Reading the interface of a minibinder for a putative molybdenum carrier

The starting design is an 86-residue minibinder that lays its first helix, a strand and a loop against a putative molybdenum carrier from Catalinimonas alkaloidigena. Every structure and binding effect described here comes from computation, not measurement.

Target: MIMRIVSGGQTGVDRAALDAALAGGVPCGGWCPSGRAAEDGPIPERYPLQEMADGGYASRTKKNVRTSDATAILYFGELSGGTQLTVFFCIQERKPYKLIDGKEIPPERAAVLLAEFCREHAVQTFNVAGPRASTDARAYPYAYEVISAFLQHQPTAHPAICPGTPPGVV

Starting design: MLEITYIPGYLQVDVYDEDGNLVKSYRTDPYDNEKEFLIVLKVLAAAIAKELGEDFTMEVELPDGRVLIVKVIPLEDGRFKLILIR

Backbone model:
């Protein structure tokens, strides 16, 4: 059962995952670069992210993979840039990951695939990665729809959600 | 070009430098299809090409025990060629 959504807070897939979790009342968090760096300026404070003490995009990406149970990789035809690096870190850290090609898989089907993946791996802390908005304009709207639907597919015996402490919040 | 039928499961990837020394080893996550298999190989090739900056060989052990020999030639701008030697 998913307890929280994690991302690095970048535009595109990262931001959409956090927005979907906030809208659904699901705990979210993750590590972001020192200074809350993102391509659209500092990440707004409403996103409950922990800053790396000293580190940029690559460092916080590795930390998010390492401190999560598994990672969803949402991409569009090809992997590149930071999304490619995220997959490499998953392999290096021996963490489960699920690839979802948004060019081929509609959001409702993607949500089902992610729900099955999370059940198979008993995922509680779920990292979400994919391209930034400047790389692919589909990144945000697709990821928002996928994660929103995914969170609705999370069966639970307890309808009430208690706030959890994000990794790195003390 | 690759003479493989889809085979679900883990891959063991051993990386050898130009001198034949084993420099890295990886075990992938389970994959479900040929597209994911190729994505994983390209991900590893890109990361290792950036680190080594020279030609290298990936020995890829498939779940059924077959071994593929893939030569990787780094190119400019983070690109690379994959050549199946076998």
């Amino acid at each position: 059962m998913i307890m929280r959504i994690v991302s690095g807070g970048q535009t595109g897939v990262d931001r959409a995952a956090l927005d979907a979790a906030l809208a659904g009342g699901v705990p979210c968090g993750g590590w972001c670069p020192s200074g809350r760096a993102a391509e659209d300026g500092p990440i707004p404070e409403r996103y409950p992210l922990q800053e790396m003490a000293d580190g940029g995009y690559a460092s916080r990406t590795k930390k998010n993979v390492r401190t999560s149970d598994a990672t969803a990789i949402l991409y569009f035809g090809e992997l590149s840039g930071g999304t490619q690096l995220t997959v490499f870190f998953c392999i290096q850290e021996r963490k489960p990951y699920k690839l979802i090609d948004g060019k081929e898989i509609p959001p409702e089907r993607a949500a089902v695939l992610l729900a099955e993946f999370c059940r198979e791996h008993a995922v509680q802390t779920f990292n979400v990665a994919g391209p930034r908005a400047s790389t692919d304009a589909r990144a945000y709207p697709y990821a928002y729809e996928v994660i929103s639907a995914f969170l609705q597919h999370q069966p639970t015996a307890h309808p009430a959600i208690c706030p959890g402490t994000p990794p790195g919040v003390v | 070009m690759l003479e493989i039928t889809y085979i679900p499961g883990y891959l063991q990837v051993d990386v050898y430098d130009e001198d034949g020394n084993l420099v890295k080893s990886y075990r992938t996550d389970p994959y479900d299809n040929e597209k994911e298999f190729l994505i994983v190989l390209k991900v590893l090739a890109a990361a290792i090409a950036k680190e080594l900056g020279e030609d290298f060989t990936m020995e890829v052990e498939l779940p059924d025990g077959r071994v593929l020999i893939v030569k990787v030639i780094p190119l400019e701008d983070g690109r690379f060629k994959l050549i199946l030697i076998r």

On the binder's helix, V43, L44 and A47 meet a target helix carrying Q84, V87, F88 and I91, and the binder's strand adds Y26 against F88 and I91. Binder I39 rests on target Y75 and L79, and binder E36 on target L99. In the loop, D29 hydrogen-bonds to the backbone of target Y97. Salt bridges join binder D32 to target K98, and binder K35 to target D101 and E104. All mutations are in the binder and are made on the running best, initially this design.

Would Y26→I + D29→E + K35→N + E36→D hurt how this binder sticks to the target? Yes, it is predicted to hurt badly. The mutant cannot be placed reliably, so its contacts are unknown. It gives up the aromatic ring against target F88 and I91, resizes two acidic interface residues and removes a positive charge, and their effects cannot be separated.

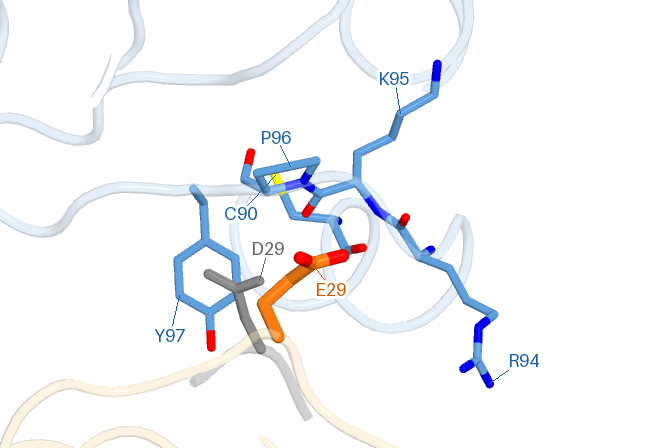
D29→E, laid onto the earlier pose near target K95, P96 and Y97, with the old side chain gray, the new one orange and the target's residues blue. Only one of the repeated predictions is pictured each time, with dashes for its possible hydrogen bonds; the text counts only contacts that most of the models share.

Is the R27→I + D29→N + K35→W + I39→Y mutant a stronger binder? No, it is predicted to be much weaker. N29 keeps the hydrogen bond to target Y97 but loses P96, W35 finds no lasting partner, and I27 only grazes the target. Y39 leaves target Y75 to touch L99 and hydrogen-bond to the L79 backbone. A new hydrogen bond does not guarantee a better design.

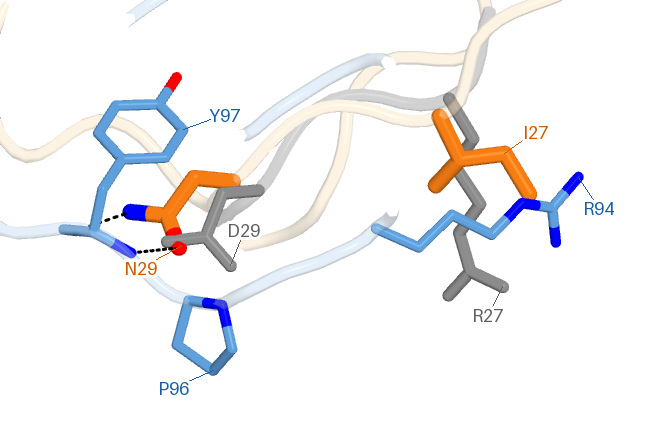
D29→N and R27→I with target R94, P96 and Y97.

Which binds more tightly, the A47→F + F80→Y mutant or the running best? Neither; they look equivalent in the prediction. Binder A47 touches only target F88, whereas phenylalanine also reaches Q84 and L85. Binder position 80 stays off the interface. The ring fits, but the extra contact brings no evident gain, and the starting design stays.

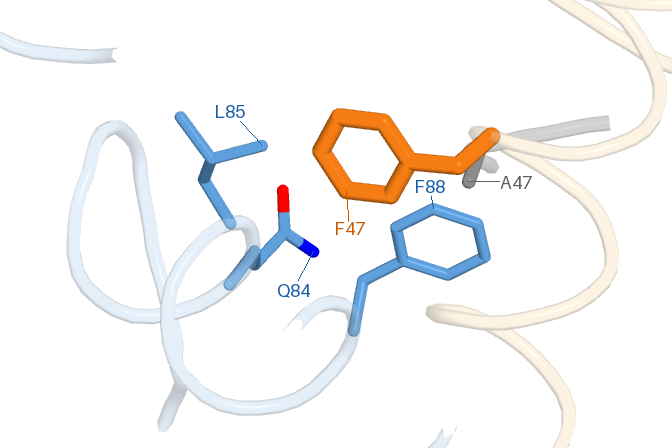
A47→F with target Q84, L85 and F88.

Would Y26→S + K35→N + E36→D + V40→L weaken binding? Yes, a large loss is predicted, and no trustworthy pose emerges. Serine is too small to replace Y26 against target F88 and I91, and aspartate has less reach than E36 toward target L99. Either could matter, but the first mutant also changes both positions, so neither is tested separately.

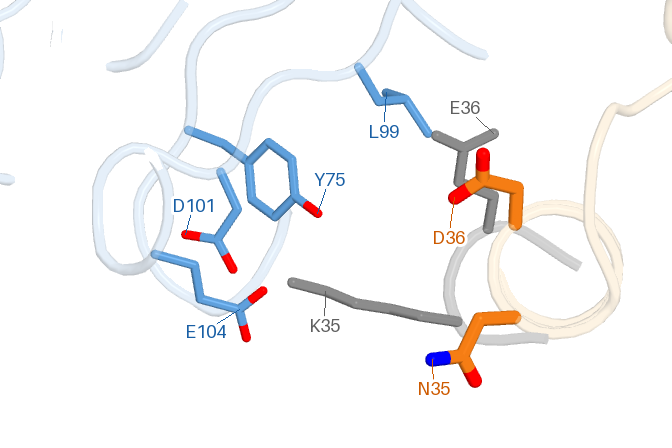
K35→N and E36→D, laid onto the earlier pose near target Y75, L99, D101 and E104.

Does V43→F + A47→K make a stronger binder? No, the model makes it far weaker and cannot settle on a pose. Binder V43 fits among target Q84, V87 and F88, where a ring may be too bulky. Lysine at 47 would bring a charge beside target F88. Crowding and poor chemical matching are both plausible.

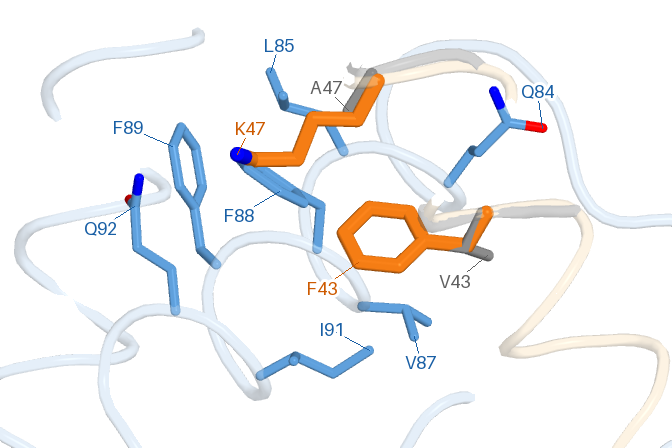
V43→F and A47→K, laid onto the earlier pose near target Q84, V87, F88 and I91.

Compare R27→K + K35→Q + V40→L + V43→L with the running best: which holds the target more tightly? The running best does, by a wide predicted margin. L43 keeps valine's partners and L40 leans on target Y97, but Q35 forms no salt bridge and K27 sits near the like-charged target R94. Repulsion may contribute, as may two larger side chains in a close-fitting helix face.

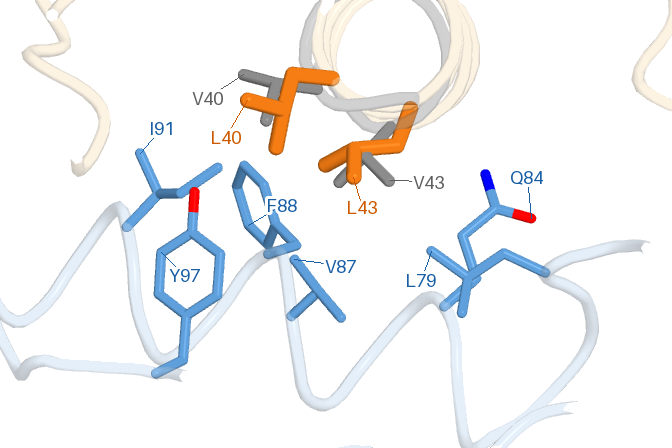
V43→L and V40→L with target Q84, V87, F88 and Y97.

Would R27→K + K35→F + E36→L + L44→M hurt? Yes, severely, according to the prediction, which leaves the pose unresolved. Binder L44 normally rests against target F88 and I91, and flexible methionine may fill that space less well. With two charges also removed from the binder's helix, the cause stays open.

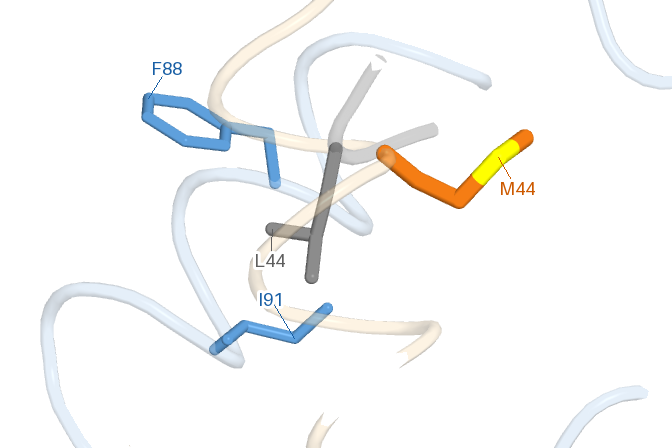
L44→M, laid onto the earlier pose beside target F88 and I91.

Is the A46→K + A47→F + A49→S + V67→I mutant a stronger binder? Yes, it is predicted to be stronger. Binder A46 only brushes target Q84, while the longer lysine hydrogen-bonds to it. F47 again spreads over target Q84, L85 and F88; S49 and I67 make no lasting target contact. Since F47 brought no gain earlier, K46 or its pairing with F47 is a likely, though unisolated, explanation. All four mutations enter the running best.

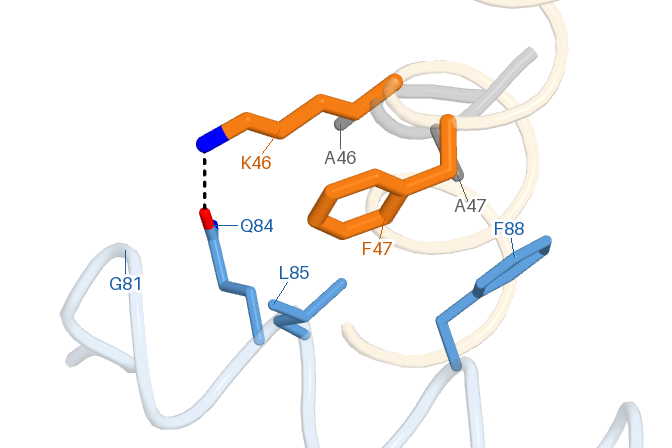
A47→F and A46→K with target Q84, L85 and F88.

Which binds more tightly, L2→R + Y26→L + V40→M + L44→F or the running best? The prediction strongly favors the running best. L26 retains target F88 and I91, and M40 reaches V87 and Y97, but F44 loses F88. Binder position 2 lies off the interface. The shape of the hydrophobic residues around target F88 may matter more than their bulk.

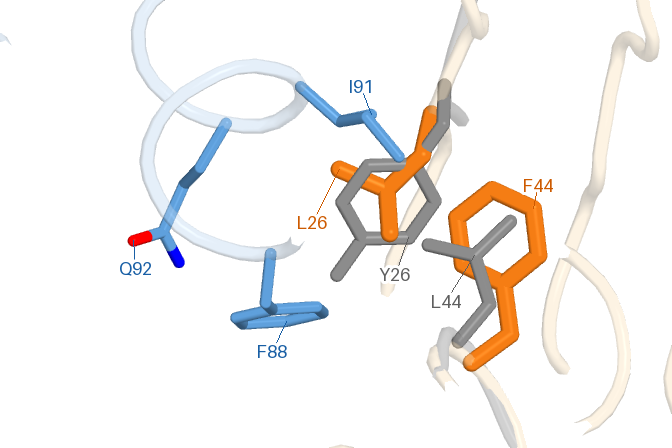
Y26→L and L44→F with target F88, I91 and Q92.

Would D32→H + F47→L hurt binding? Yes, it is predicted to hurt a great deal. Histidine lacks aspartate's negative charge and loses the salt bridge to target K98. Leucine keeps target F88 but lets go of Q84 and L85. Binder R27 also ends up near the positive target R94. Both mutations remove contacts, so neither takes the blame alone.

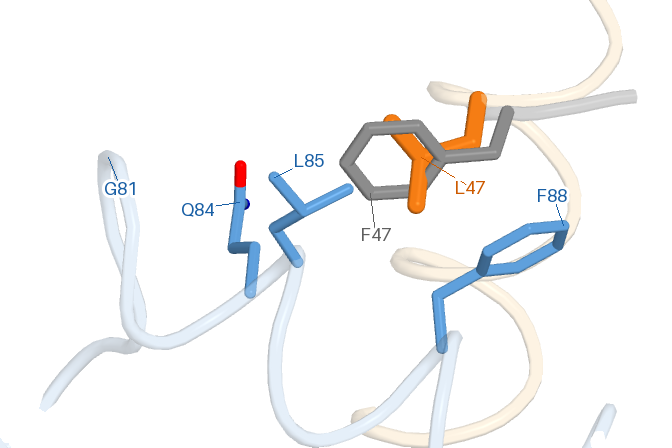
F47→L with target Q84, L85 and F88.

Is L2→V + D29→L + V40→L + T57→E a stronger binder? No, it is modelled as weaker. L29 still touches target P96 and Y97 and hydrogen-bonds to Y97 through its own backbone, though its side chain cannot form such bonds. L40 meets target Y97, while V2 and E57 stay clear. With contacts largely preserved, and binder Y26 even gaining target Q92, the loss has no obvious explanation.

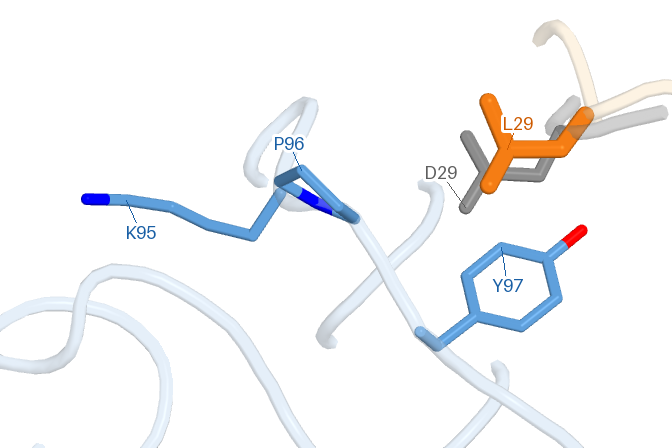
D29→L with target K95, P96 and Y97.

Between L2→H + F47→Y and the running best, which binds more tightly? Neither; their predicted binding is about equal. Tyrosine covers target Q84, L85 and F88 as phenylalanine does, adding a hydrogen bond to the L85 backbone, and H2 makes no lasting contact. Either ring appears to serve, and F47 stays.

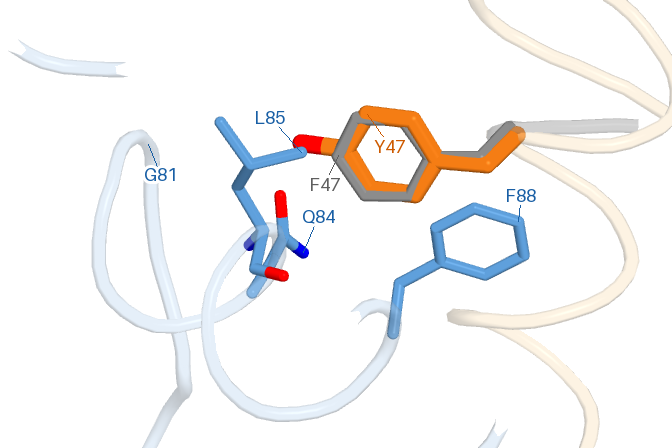
F47→Y with target Q84, L85 and F88.

Would R27→Y + D29→Q + I39→T + K46→R hurt? Yes, it is expected to. Q29 loses target P96 and the hydrogen bond to Y97, the smaller T39 loses target Y75, and Y27 finds no steady partner. R46 keeps the hydrogen bond to target Q84, so the thinner contacts at binder positions 29 and 39 are likelier causes.

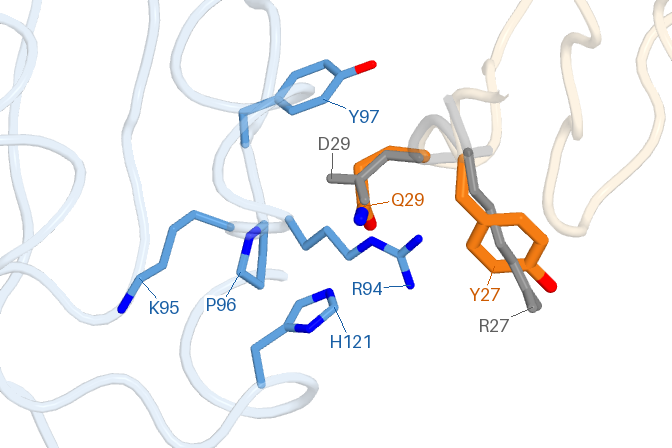
D29→Q and R27→Y with target R94, P96 and Y97.

Does L2→Y + R27→Y + T28→S + F47→I bind more strongly? No, it is predicted to bind far more weakly. Like leucine, I47 reaches only target F88, and binder D29 loses its hydrogen bond to target Y97. Y27 meets target R94, S28 keeps threonine's contact with target I91, and Y2 stays away. The missing ring and loosened loop may both contribute.

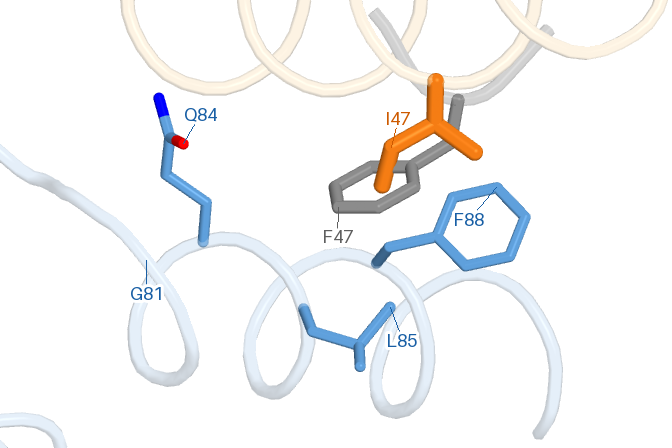
F47→I with target Q84, L85 and F88.

Compare L2→E + V43→S with the running best: which binds more tightly? The running best does, in the model. Small, polar serine keeps target V87 but loses Q84 and F88. Since binder position 2 makes no steady contact, an underfilled hydrophobic site at 43 is the probable cause.

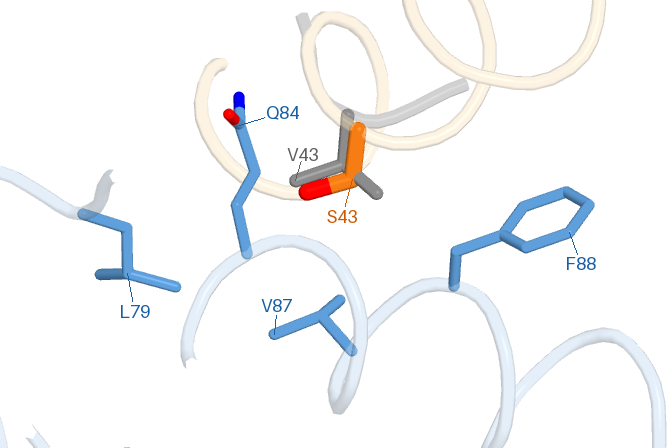
V43→S with target Q84, V87 and F88.

Would M1→G + I39→Q + D77→E + R79→K hurt? No, the prediction shows no real effect. Q39 gives up target Y75 but touches E78 and L79 and hydrogen-bonds to the backbones of G77 and L79. Binder K35 also bonds to target G77, and the other mutations lie off the interface. Polar contacts seem to offset the lost packing, and the running best is unchanged.

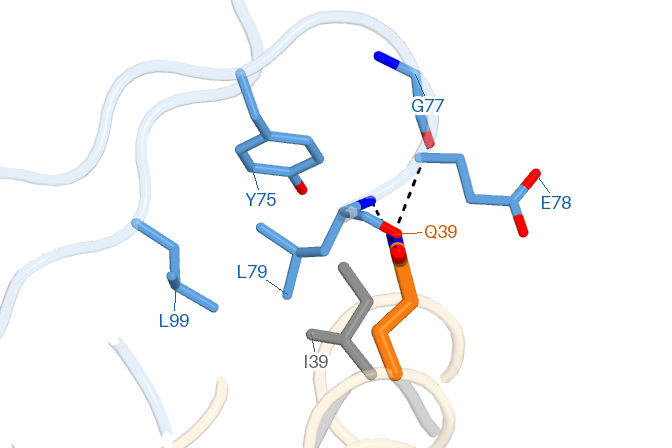
I39→Q with target Y75, G77, E78 and L79.

Is the D29→S + K35→S mutant a stronger binder? Yes, stronger, as predicted here. S29 loses target P96 but keeps the hydrogen bond to the Y97 backbone and adds one through its own backbone. A small polar residue may let the loop sit closer to this target strand. S35 has no lasting contact, so the salt bridges to target D101 and E104 appear dispensable, and their loss alone is a poor explanation for the earlier setbacks. Neither mutation is isolated, and both are carried forward.

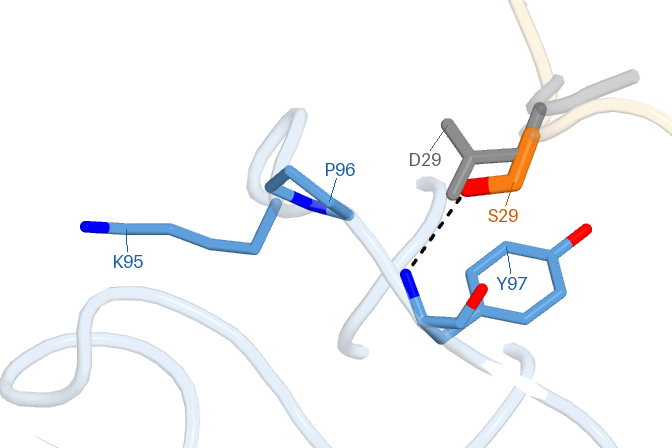
D29→S with target K95, P96 and Y97.

This mutant is the overall best, with a confidently modelled interface and better predicted binding than the start. It carries D29→S + K35→S + A46→K + A47→F + A49→S + V67→I.

Final design: MLEITYIPGYLQVDVYDEDGNLVKSYRTSPYDNESEFLIVLKVLAKFISKELGEDFTMEVELPDGRILIVKVIPLEDGRFKLILIR

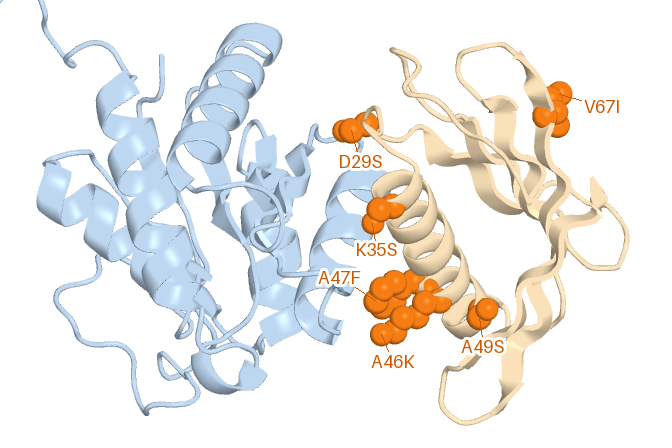
The final complex, with the target pale blue, the binder pale orange and the side chains that differ from the start as orange spheres.

The predictions favor a binder that closely covers the target's hydrophobic patch at V87, F88 and I91, using tyrosine at 26, valine at 43 and leucine at 44. Once lysine at 46 is hydrogen-bonding to target Q84, they favor phenylalanine or tyrosine at 47, spanning target Q84, L85 and F88. Along the target's strand, they favor serine at 29 bonding to Y97, aspartate at 32 facing K98 and glutamate at 36 against L99. Binder position 39 accepts isoleucine or glutamine beside target L79, and position 35 needs no charge.

The predictions discourage larger side chains at 40, larger or smaller polar ones at 43, leucine or isoleucine in place of the ring at 47, and positive charge brought close to target R94. Because these changes all come with other mutations, they are cautions rather than separately established rules.